An arginine, set in a helix between a glutamate and a phenylalanine, was the most distinctive residue of the site on the target, N(4)-acetylcytidine amidohydrolase from Shewanella sp. The binder was a nanobody, numbered here sequentially along its chain rather than by an antibody convention.

Target sequence: MLTKITFFERFEQDILSGAKTITLRDEAESHVFAGQILPVSTFEDDRWFCDIEVIEVVPVLFSELTEQHAAQENMTLPELRRVIQEIYPGLEQLFQIRFCLVQ

Starting nanobody: QLQLQESGPGLVKPSETLSLTCTVSGGSISSSGYLWGWIRQPPGKGLEWIGHIDDDGSTYYNPSLENRVTISVDTSKNQFSLKLSSVTAADTAVYYCAREFLNLSFSPGLFVRGQGTLVTVSS

This is the structural model for those sequences.
Amino acid sequence: MLTKITFFERFEQDILSGAKTITLRDEAESHVFAGQILPVSTFEDDRWFCDIEVIEVVPVLFSELTEQHAAQENMTLPELRRVIQEIYPGLEQLFQIRFCLVQ
Amino acid sequence: QLQLQESGPGLVKPSETLSLTCTVSGGSISSSGYLWGWIRQPPGKGLEWIGHIDDDGSTYYNPSLENRVTISVDTSKNQFSLKLSSVTAADTAVYYCAREFLNLSFSPGLFVRGQGTLVTVSS
Repeated sequence: MLTKITFFERFEQDILSGAKTITLRDEAESHVFAGQILPVSTFEDDRWFCDIEVIEVVPVLFSELTEQHAAQENMTLPELRRVIQEIYPGLEQLFQIRFCLVQ
Repeated sequence: QLQLQESGPGLVKPSETLSLTCTVSGGSISSSGYLWGWIRQPPGKGLEWIGHIDDDGSTYYNPSLENRVTISVDTSKNQFSLKLSSVTAADTAVYYCAREFLNLSFSPGLFVRGQGTLVTVSS
């Protein structure tokens, strides 16, 4: 079970403002459940900055990624597919985690 | 296909400066949308982010290291570098250079990184 979730610092403001409520993760970071409260920290220096509540976790096949998934990452769909293949060569399944800020 | 390769001395004496270079091939360090960074893994510990530099030359460093770290870029050689001054045994680690994606909010970690190079700080 995941006990915290980490983002690059450059996403902190978007998360705190509510502009970012979705993240795509691999299986290793998919072991969360609806209603779970997770502390959120920056990757750069492991600084806690908020708590989130997991709203849902939805498996997403790589082959079924959409323009909407890409837009959530500020990319085009071809760009998102290329980036995922660079990070995770041969990855077939991702997990979309939807969350909201606590408070 | 993008490749990153670390180079530099594997042994550094205490109080001296650790200096590493990352050579990028299969892509340009001047491309927008990316950040170029250094990460290390001390023996038996997790990854520690050192810092990164963007394509406009702006640098960001781990606050715990920032007074000892310099990251710079040489676009003509498609390289970027790390200098870590006043090293101690605590700086012994495997050092990786990496390309970070500006927009991607996936799990932070090394998307595209070099093989890593062990640097030992020892007298």

All structures and binding changes described here were predicted by computation, and none was observed experimentally. Each variant was made from the best design so far, called the parent, and compared with it. The starting nanobody could not be placed reliably on the target, so its contacts were unknown.

## Variant 1

L104I, P108V and F111I put β-branched side chains at three nonpolar positions in the binder's CDR3 loop. Given these mutations, the nanobody was expected to bind worse. Its placement remained uncertain, leaving no contacts to explain the loss.

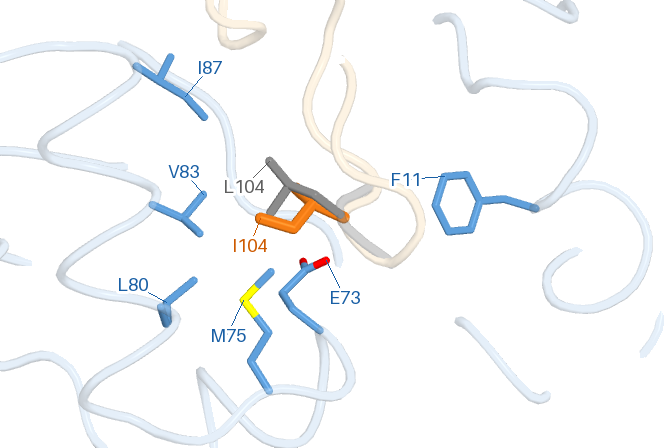
L104I is shown with target Phe11, Met75 and Val83, with the old side chain gray, the new one orange and target residues blue. These views use one predicted model apiece and draw its polar contacts as dashes; only those that persist from model to model count as bonds in the text.

## Variant 2

R99K, F101D and S107H exchanged one CDR3 base for another, an aromatic ring for an acid, and a hydroxyl for an imidazole. The combination seemed to hurt predicted binding. No dependable complex emerged, and the parent was kept.

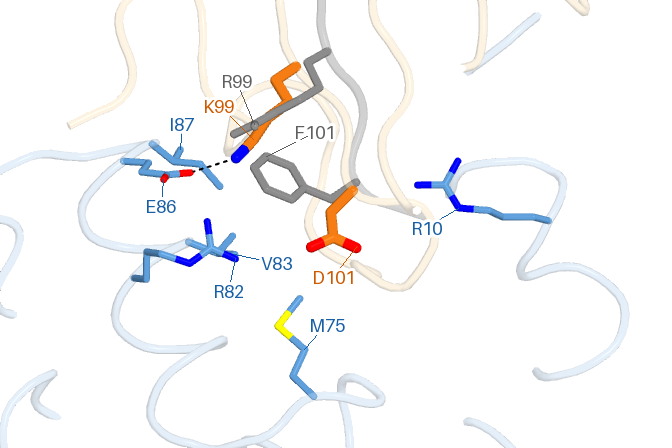
F101D and R99K are shown with target Arg10, Val83 and Glu86.

## Variant 3

L102E added an acid to CDR3, F106Y added a hydroxyl, and F111M replaced a ring with a flexible thioether. The computed verdict was a wash. With the pose unresolved, individually neutral mutations could not be told from opposing ones.

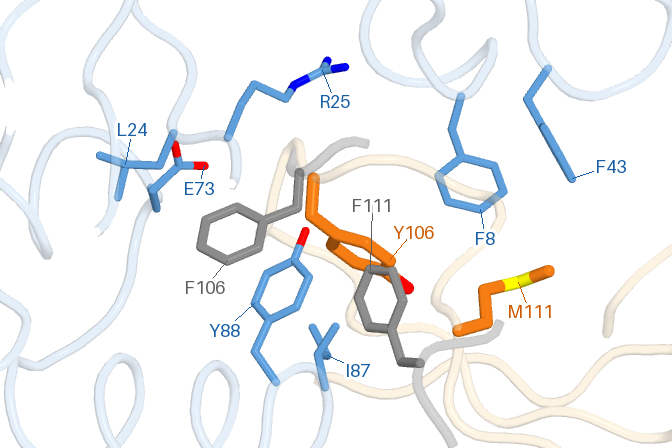
F106Y and F111M appear with target Phe8, Leu24 and Phe43.

## Variant 4

E100I removed a charge from the loop, G109N restricted a flexible backbone position, and F111M accompanied them. The predicted effect was weaker binding. No trustworthy structure was available to show why.

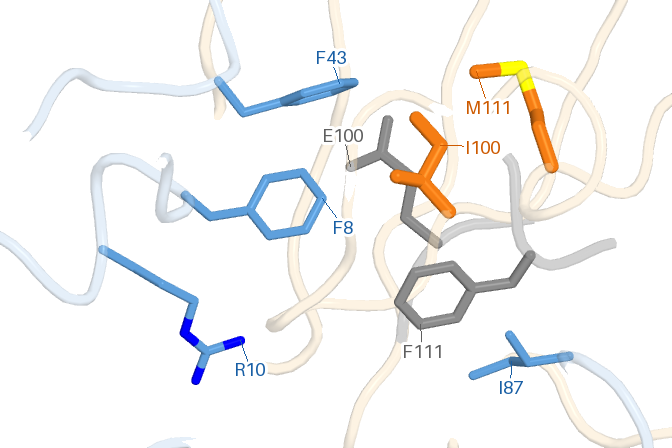
E100I and F111M appear with target Phe8, Arg10 and Phe43.

## Variant 5

E100L, N103H and G109F made CDR3 bulkier and more hydrophobic. On evaluation, this variant was computed to bind more weakly than the parent. The extra nonpolar surface did not settle the nanobody into a defined position.

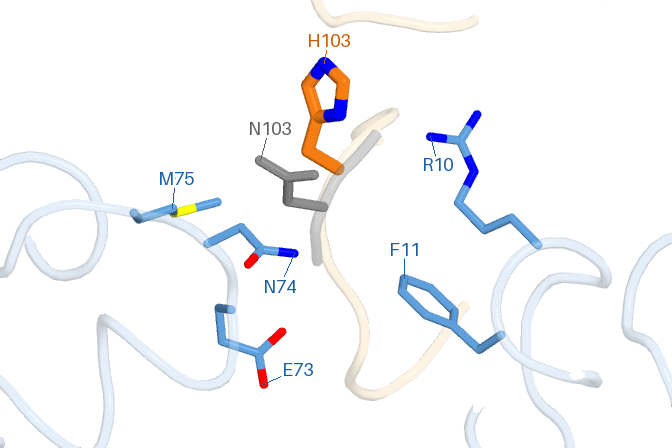
N103H is shown with target Arg10, Asn74 and Met75.

## Variant 6

S105I, F106E and V112Y replaced a small polar residue with a hydrophobe, a ring with an acid, and a valine with a phenol. So altered, the nanobody was expected to bind worse, although this result carried some doubt. Its contacts could not be assigned.

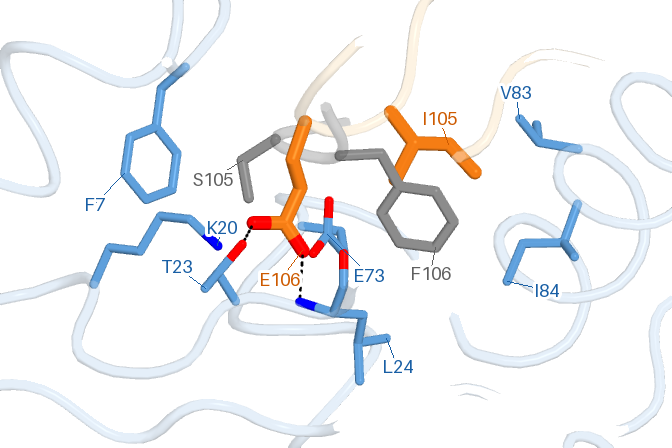
F106E and S105I are shown with target Lys20, Thr23 and Leu24.

## Variant 7

E100D shortened a CDR3 side chain by one methylene while preserving its charge. The mutation seemed to hurt in the prediction. Because it came alone, it suggested that charge was not all that mattered at binder position 100. Reach or backbone preference may have counted, but there was no reliable pose to check.

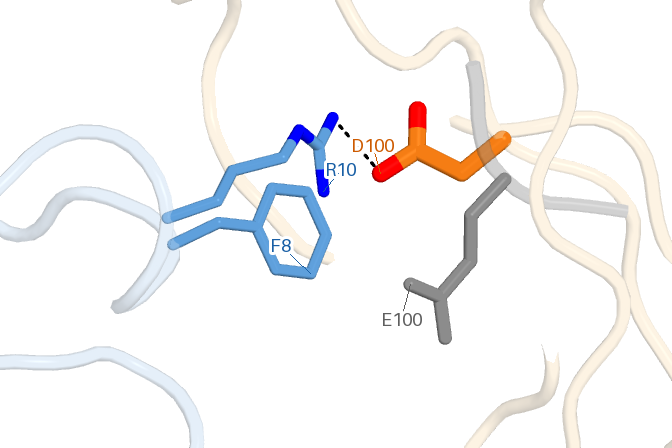
E100D appears with target Phe8 and Arg10.

## Variant 8

E100H, F101Y and S105D in effect moved an acid from binder position 100 to 105 and added a hydroxyl to the ring at 101. The predicted result was a draw with the parent. The binding geometry stayed undefined, and the mutations were not retained.

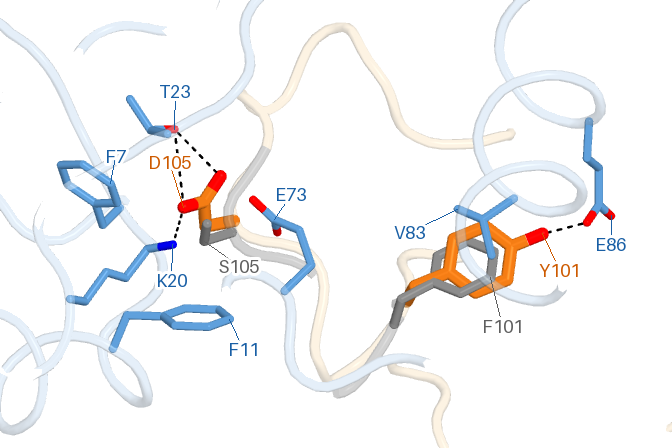
S105D and F101Y appear with target Lys20, Thr23 and Val83.

## Variant 9

E100F and F106W added aromatic bulk to CDR3, while V112N made its end more polar. The computed effect was probably weaker binding. The complex was too uncertain to supply a reason.

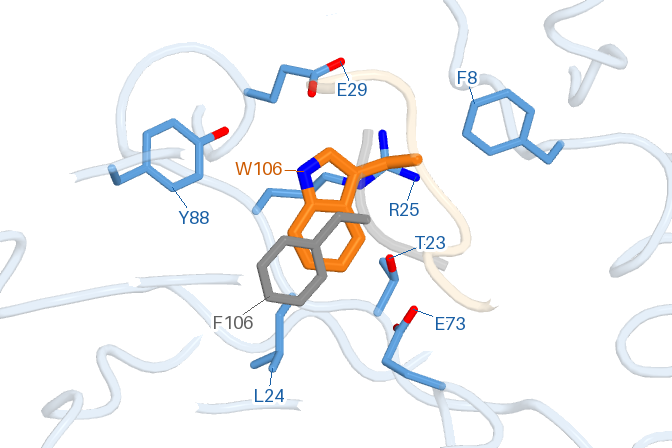
F106W is shown with target Leu24, Arg25 and Tyr88.

## Variant 10

F101W enlarged a single aromatic side chain in the loop. This variant was predicted to bind about as strongly as the parent. The indole brought no clearer placement, and the starting sequence remained the parent.

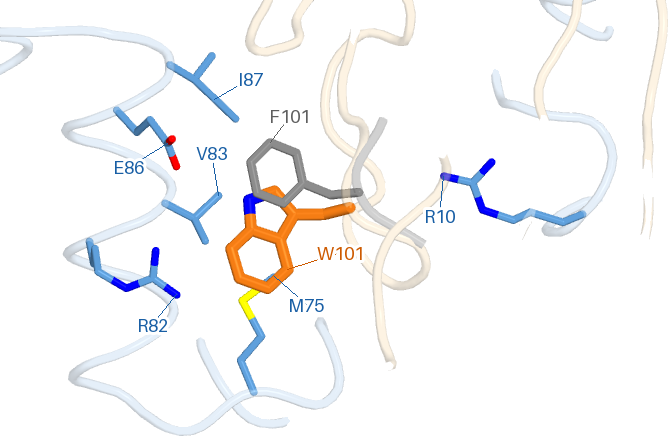
F101W is shown with target Arg10, Val83 and Glu86.

## Variant 11

L35Y placed a phenol in CDR1, and L102E and S105D added acids to CDR3. With these mutations the nanobody was expected to bind better, and it became the parent.

A defined interface now appeared. Binder Tyr35 rested against target Arg10, to which binder Glu102 made a backbone hydrogen bond. Binder Asp105 lay against target Phe7, Phe11 and Lys20, formed a salt bridge with that lysine and hydrogen-bonded to target Thr23. These partners plausibly offset the like charge of nearby target Glu73. L102E and S105D had each appeared in a neutral variant, so the gain may have required their combination, Tyr35, or the absence of their earlier companions.

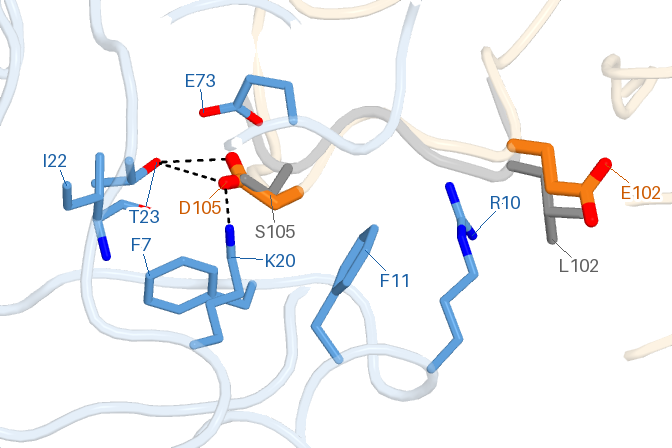
S105D and L102E appear with target Arg10, Lys20, Thr23 and Glu73.

## Variant 12

N103Y, D105R and L110F altered three interface residues. In the parent, Asn103 touched target Asn74 and Met75 and hydrogen-bonded to the Asn74 backbone, Asp105 paired with target Lys20, and Leu110 leaned on target Tyr88. The mutations seemed to hurt predicted binding severely, and the defined pose was lost. Turning a lysine's acidic partner into a long cation was a plausible cause, although either new ring could have contributed.

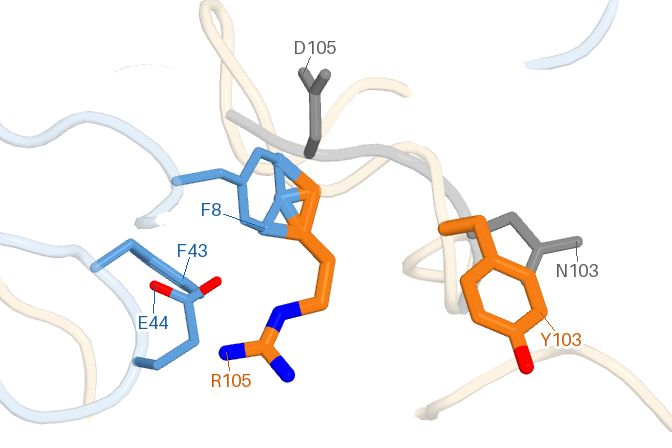
D105R and N103Y are shown with target Phe8, Phe43 and Glu44, with the old binder laid onto the new pose.

## Variant 13

Y60K changed a CDR2 tyrosine that hydrogen-bonded to target Glu9. F106L trimmed a ring lying against target Leu24 and Arg25, and S107G removed a side chain that grazed target Thr6 and Arg25. The computed verdict was an improvement, and all three were carried forward.

Binder Lys60 formed a salt bridge with target Glu9, Leu106 kept its contact with target Leu24, and Gly107 made only glancing contact. Elsewhere, binder Glu100 gained a salt bridge to target Arg10, and Pro108 settled against target Thr6. Better charge pairing and a less crowded loop could each have explained the gain.

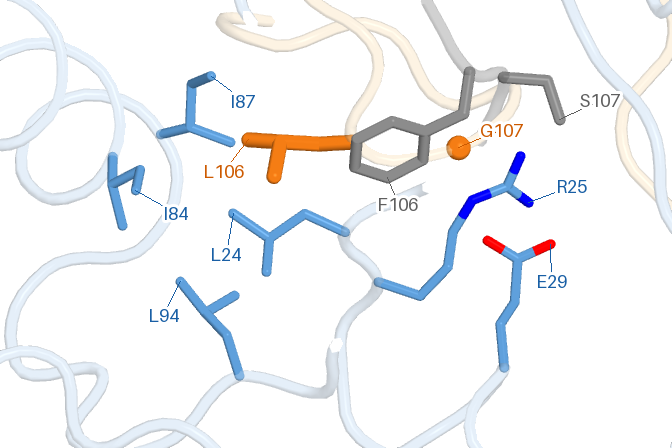
F106L and S107G are shown with target Leu24, Arg25 and Glu29, with the old binder laid onto the new pose.

## Variant 14

E100V and E102W replaced acids that engaged target Arg10, through a salt bridge and a backbone hydrogen bond respectively. L104W enlarged a leucine resting on target Glu73 and Met75. The predicted effect was much weaker binding.

Binder Trp104 reached further, to target Leu80 and Ile84. However, Val100 kept only that position's contact with target Phe8, and Trp102 merely lay against target Arg10. The salt bridge from binder Arg99 to target Glu86 also disappeared. Added packing and new hydrogen bonds from binder Tyr34 and Asn103 apparently could not repay the lost charge pairs.

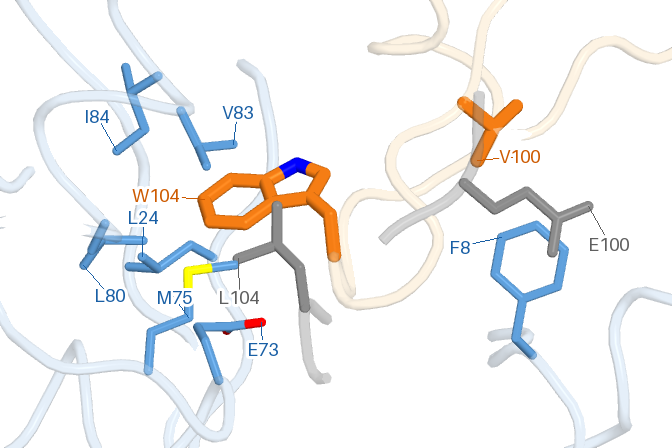
L104W and E100V appear with target Phe8, Met75, Leu80 and Ile84.

## Variant 15

R99Q neutralized an arginine that paired with target Glu86 but sat near the like charge of target Arg82. E102M changed a residue with a backbone hydrogen bond to target Arg10, and P108T replaced a proline lying on target Thr6 and Phe43. This variant was computed to bind more weakly than the parent, though not with certainty.

Binder Met102 preserved the backbone bond, and Thr108 stayed on target Phe43 while adding a backbone hydrogen bond to target Glu29. Gln99 scarcely reached target Glu86, however, and binder Glu100 lost its salt bridge. Poorer charge pairing was again a reasonable explanation.

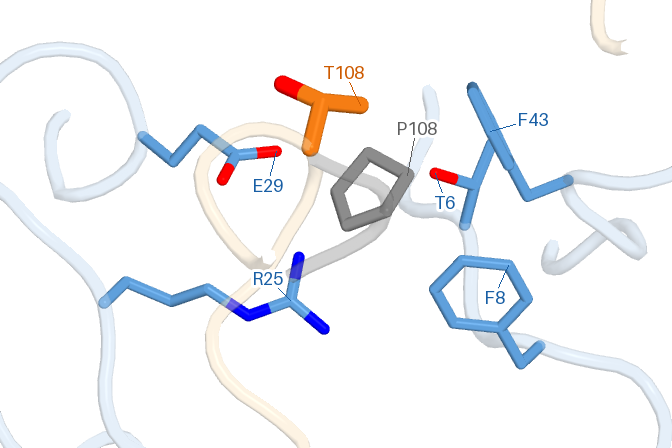
P108T appears with target Thr6, Glu29 and Phe43.

## Variant 16

F101N put a small amide in place of a phenylalanine that touched target Val83 and made a backbone hydrogen bond to target Arg10. Given this mutation, the nanobody was expected to bind better, and it became the parent.

Binder Asn101 kept the backbone bond and gave up the Val83 contact, so the contacts did not explain the gain. Since tryptophan had been neutral here in an earlier background, a large ring may simply have offered little, while asparagine perhaps suited the loop's shape or exposure.

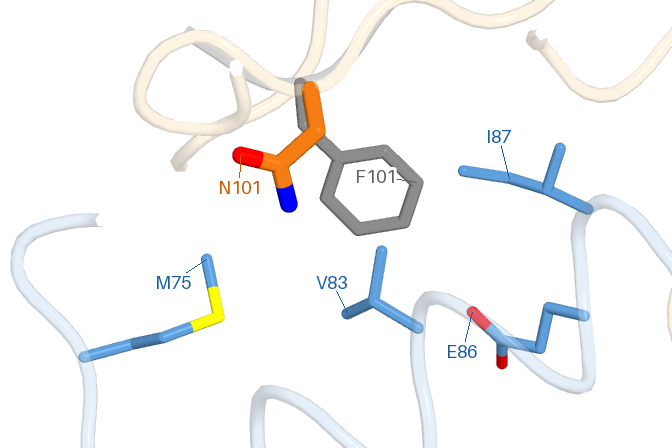
F101N is shown with target Met75, Val83, Glu86 and Ile87.

## Variant 17

G109D, L110G and F111M rewrote a continuous stretch of CDR3. Gly109 had no consistent partner, Leu110 lay against target Asp26 and Ile87, and Phe111 rested on target Phe43. The mutations seemed to help predicted binding greatly, and all were kept.

Binder Met111 now lay against target Phe8, Gly110 only brushed target Ile87 and Tyr88, and Leu104 gained contact with target Val83. Binder Pro108 drew away from target Phe7 and Phe8. Asp109 sat near target Asp26 and Glu29, an ordinarily unfavorable grouping of acids. Glycine's flexibility may have let the loop reseat, but no mutation could be credited alone, and F111M had appeared in earlier variants that brought no gain.

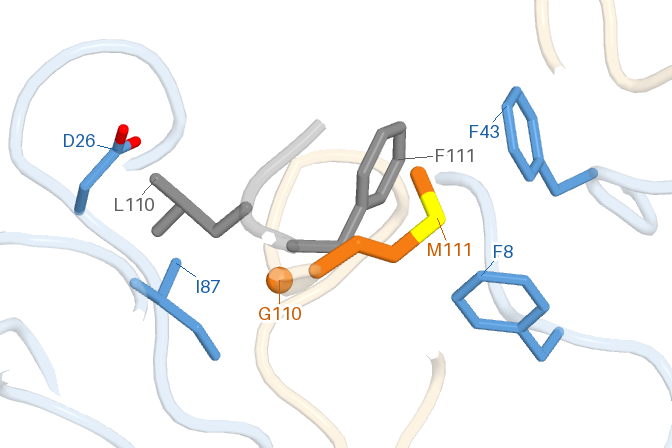
F111M and L110G are shown with target Phe8, Asp26, Phe43 and Ile87.

## Variant 18

E102A truncated a residue with a backbone bond to target Arg10, L104F enlarged the leucine on target Met75 and Val83, and P108G removed the ring lying on target Thr6 and Phe43. The computed verdict was a large impairment.

Binder Ala102 kept the backbone bond and Phe104 spread onto target Glu73, Leu80, Ile84 and Ile87, but Gly108 hardly met the proline's former partners. Binder Asn103 lost its hold on target Asn74, and Asp105 lost a salt bridge with target Arg25, although Lys60 gained one with target Glu44. The larger ring or the missing proline may have displaced the loop's polar contacts.

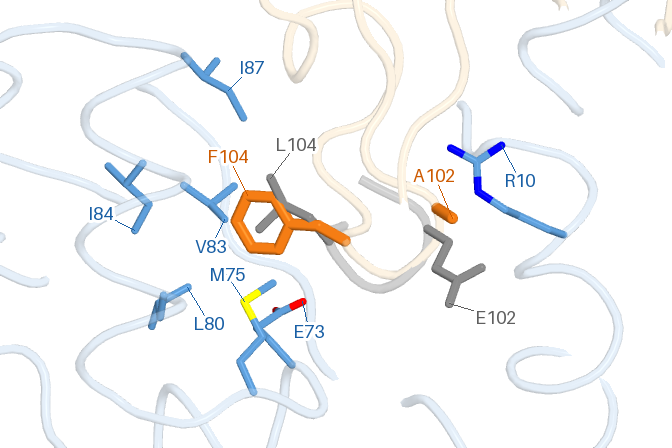
L104F and E102A appear with target Arg10, Met75, Val83 and Ile84.

## Variant 19

E100T replaced the acid that touched target Phe8 and paired with target Arg10. L104I reshaped the residue on target Met75 and Val83, and V112I lengthened the one on target Glu86 and Ile87. The predicted effect was weaker binding.

Binder Thr100 still touched target Phe8 but could not form the salt bridge. Ile104 added contacts with target Glu73 and Leu80, Ile112 kept the same partners, and Asp109 moved against target Asp26 and Glu29. Binder Asn103 again parted from target Asn74. The polar losses probably outweighed the extra packing.

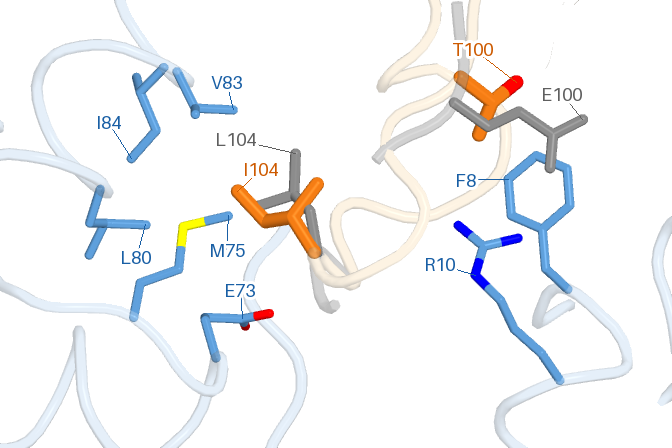
L104I and E100T appear with target Phe8, Arg10, Met75 and Leu80.

## What the predictions favored

The best design overall was variant 17, which had a confidently modelled interface and was predicted to bind far better than the start. It carried L35Y, Y60K, F101N, L102E, S105D, F106L, S107G, G109D, L110G and F111M.

Final nanobody: QLQLQESGPGLVKPSETLSLTCTVSGGSISSSGYYWGWIRQPPGKGLEWIGHIDDDGSTKYNPSLENRVTISVDTSKNQFSLKLSSVTAADTAVYYCARENENLDLGPDGMVRGQGTLVTVSS

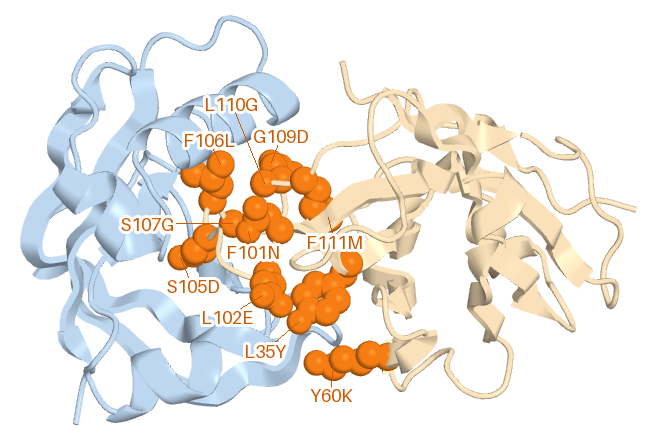
The whole final complex is shown with the target pale blue, the binder pale orange and the side chains that differ from the start as orange spheres.

The predictions favored a binder that answered the target's charges. In CDR3, Asp105 paired with target Lys20 and Arg25, Glu100 with target Arg10, and Arg99 with target Glu86, while Lys60 in CDR2 paired with target Glu9. Target Arg10 also engaged binder Tyr35 and made backbone hydrogen bonds with positions 101 and 102. Asparagine was preferred to phenylalanine at 101, the only gain isolated to one mutation, and binder Asn103 held the backbone of target Asn74.

Around this polar network, the favored design used moderately sized nonpolar side chains: Leu104 on target Met75 and Val83, Leu106 on target Leu24, Pro108 on target Thr6 and Phe43, Met111 on target Phe8, and Val112 on target Glu86 and Ile87. Glycine sufficed at binder positions 107 and 110. The unmutated framework residues Ile39, Leu47 and Trp49 covered target Phe43.

Although the evidence came mostly from combined mutations, the predictions argued against reversing the binder's charge at 105, shortening or neutralizing Glu100, and replacing Arg99, Leu104 or Pro108. They particularly disfavored variants with an aromatic residue at 104, which touched more of the target but gave up established salt bridges.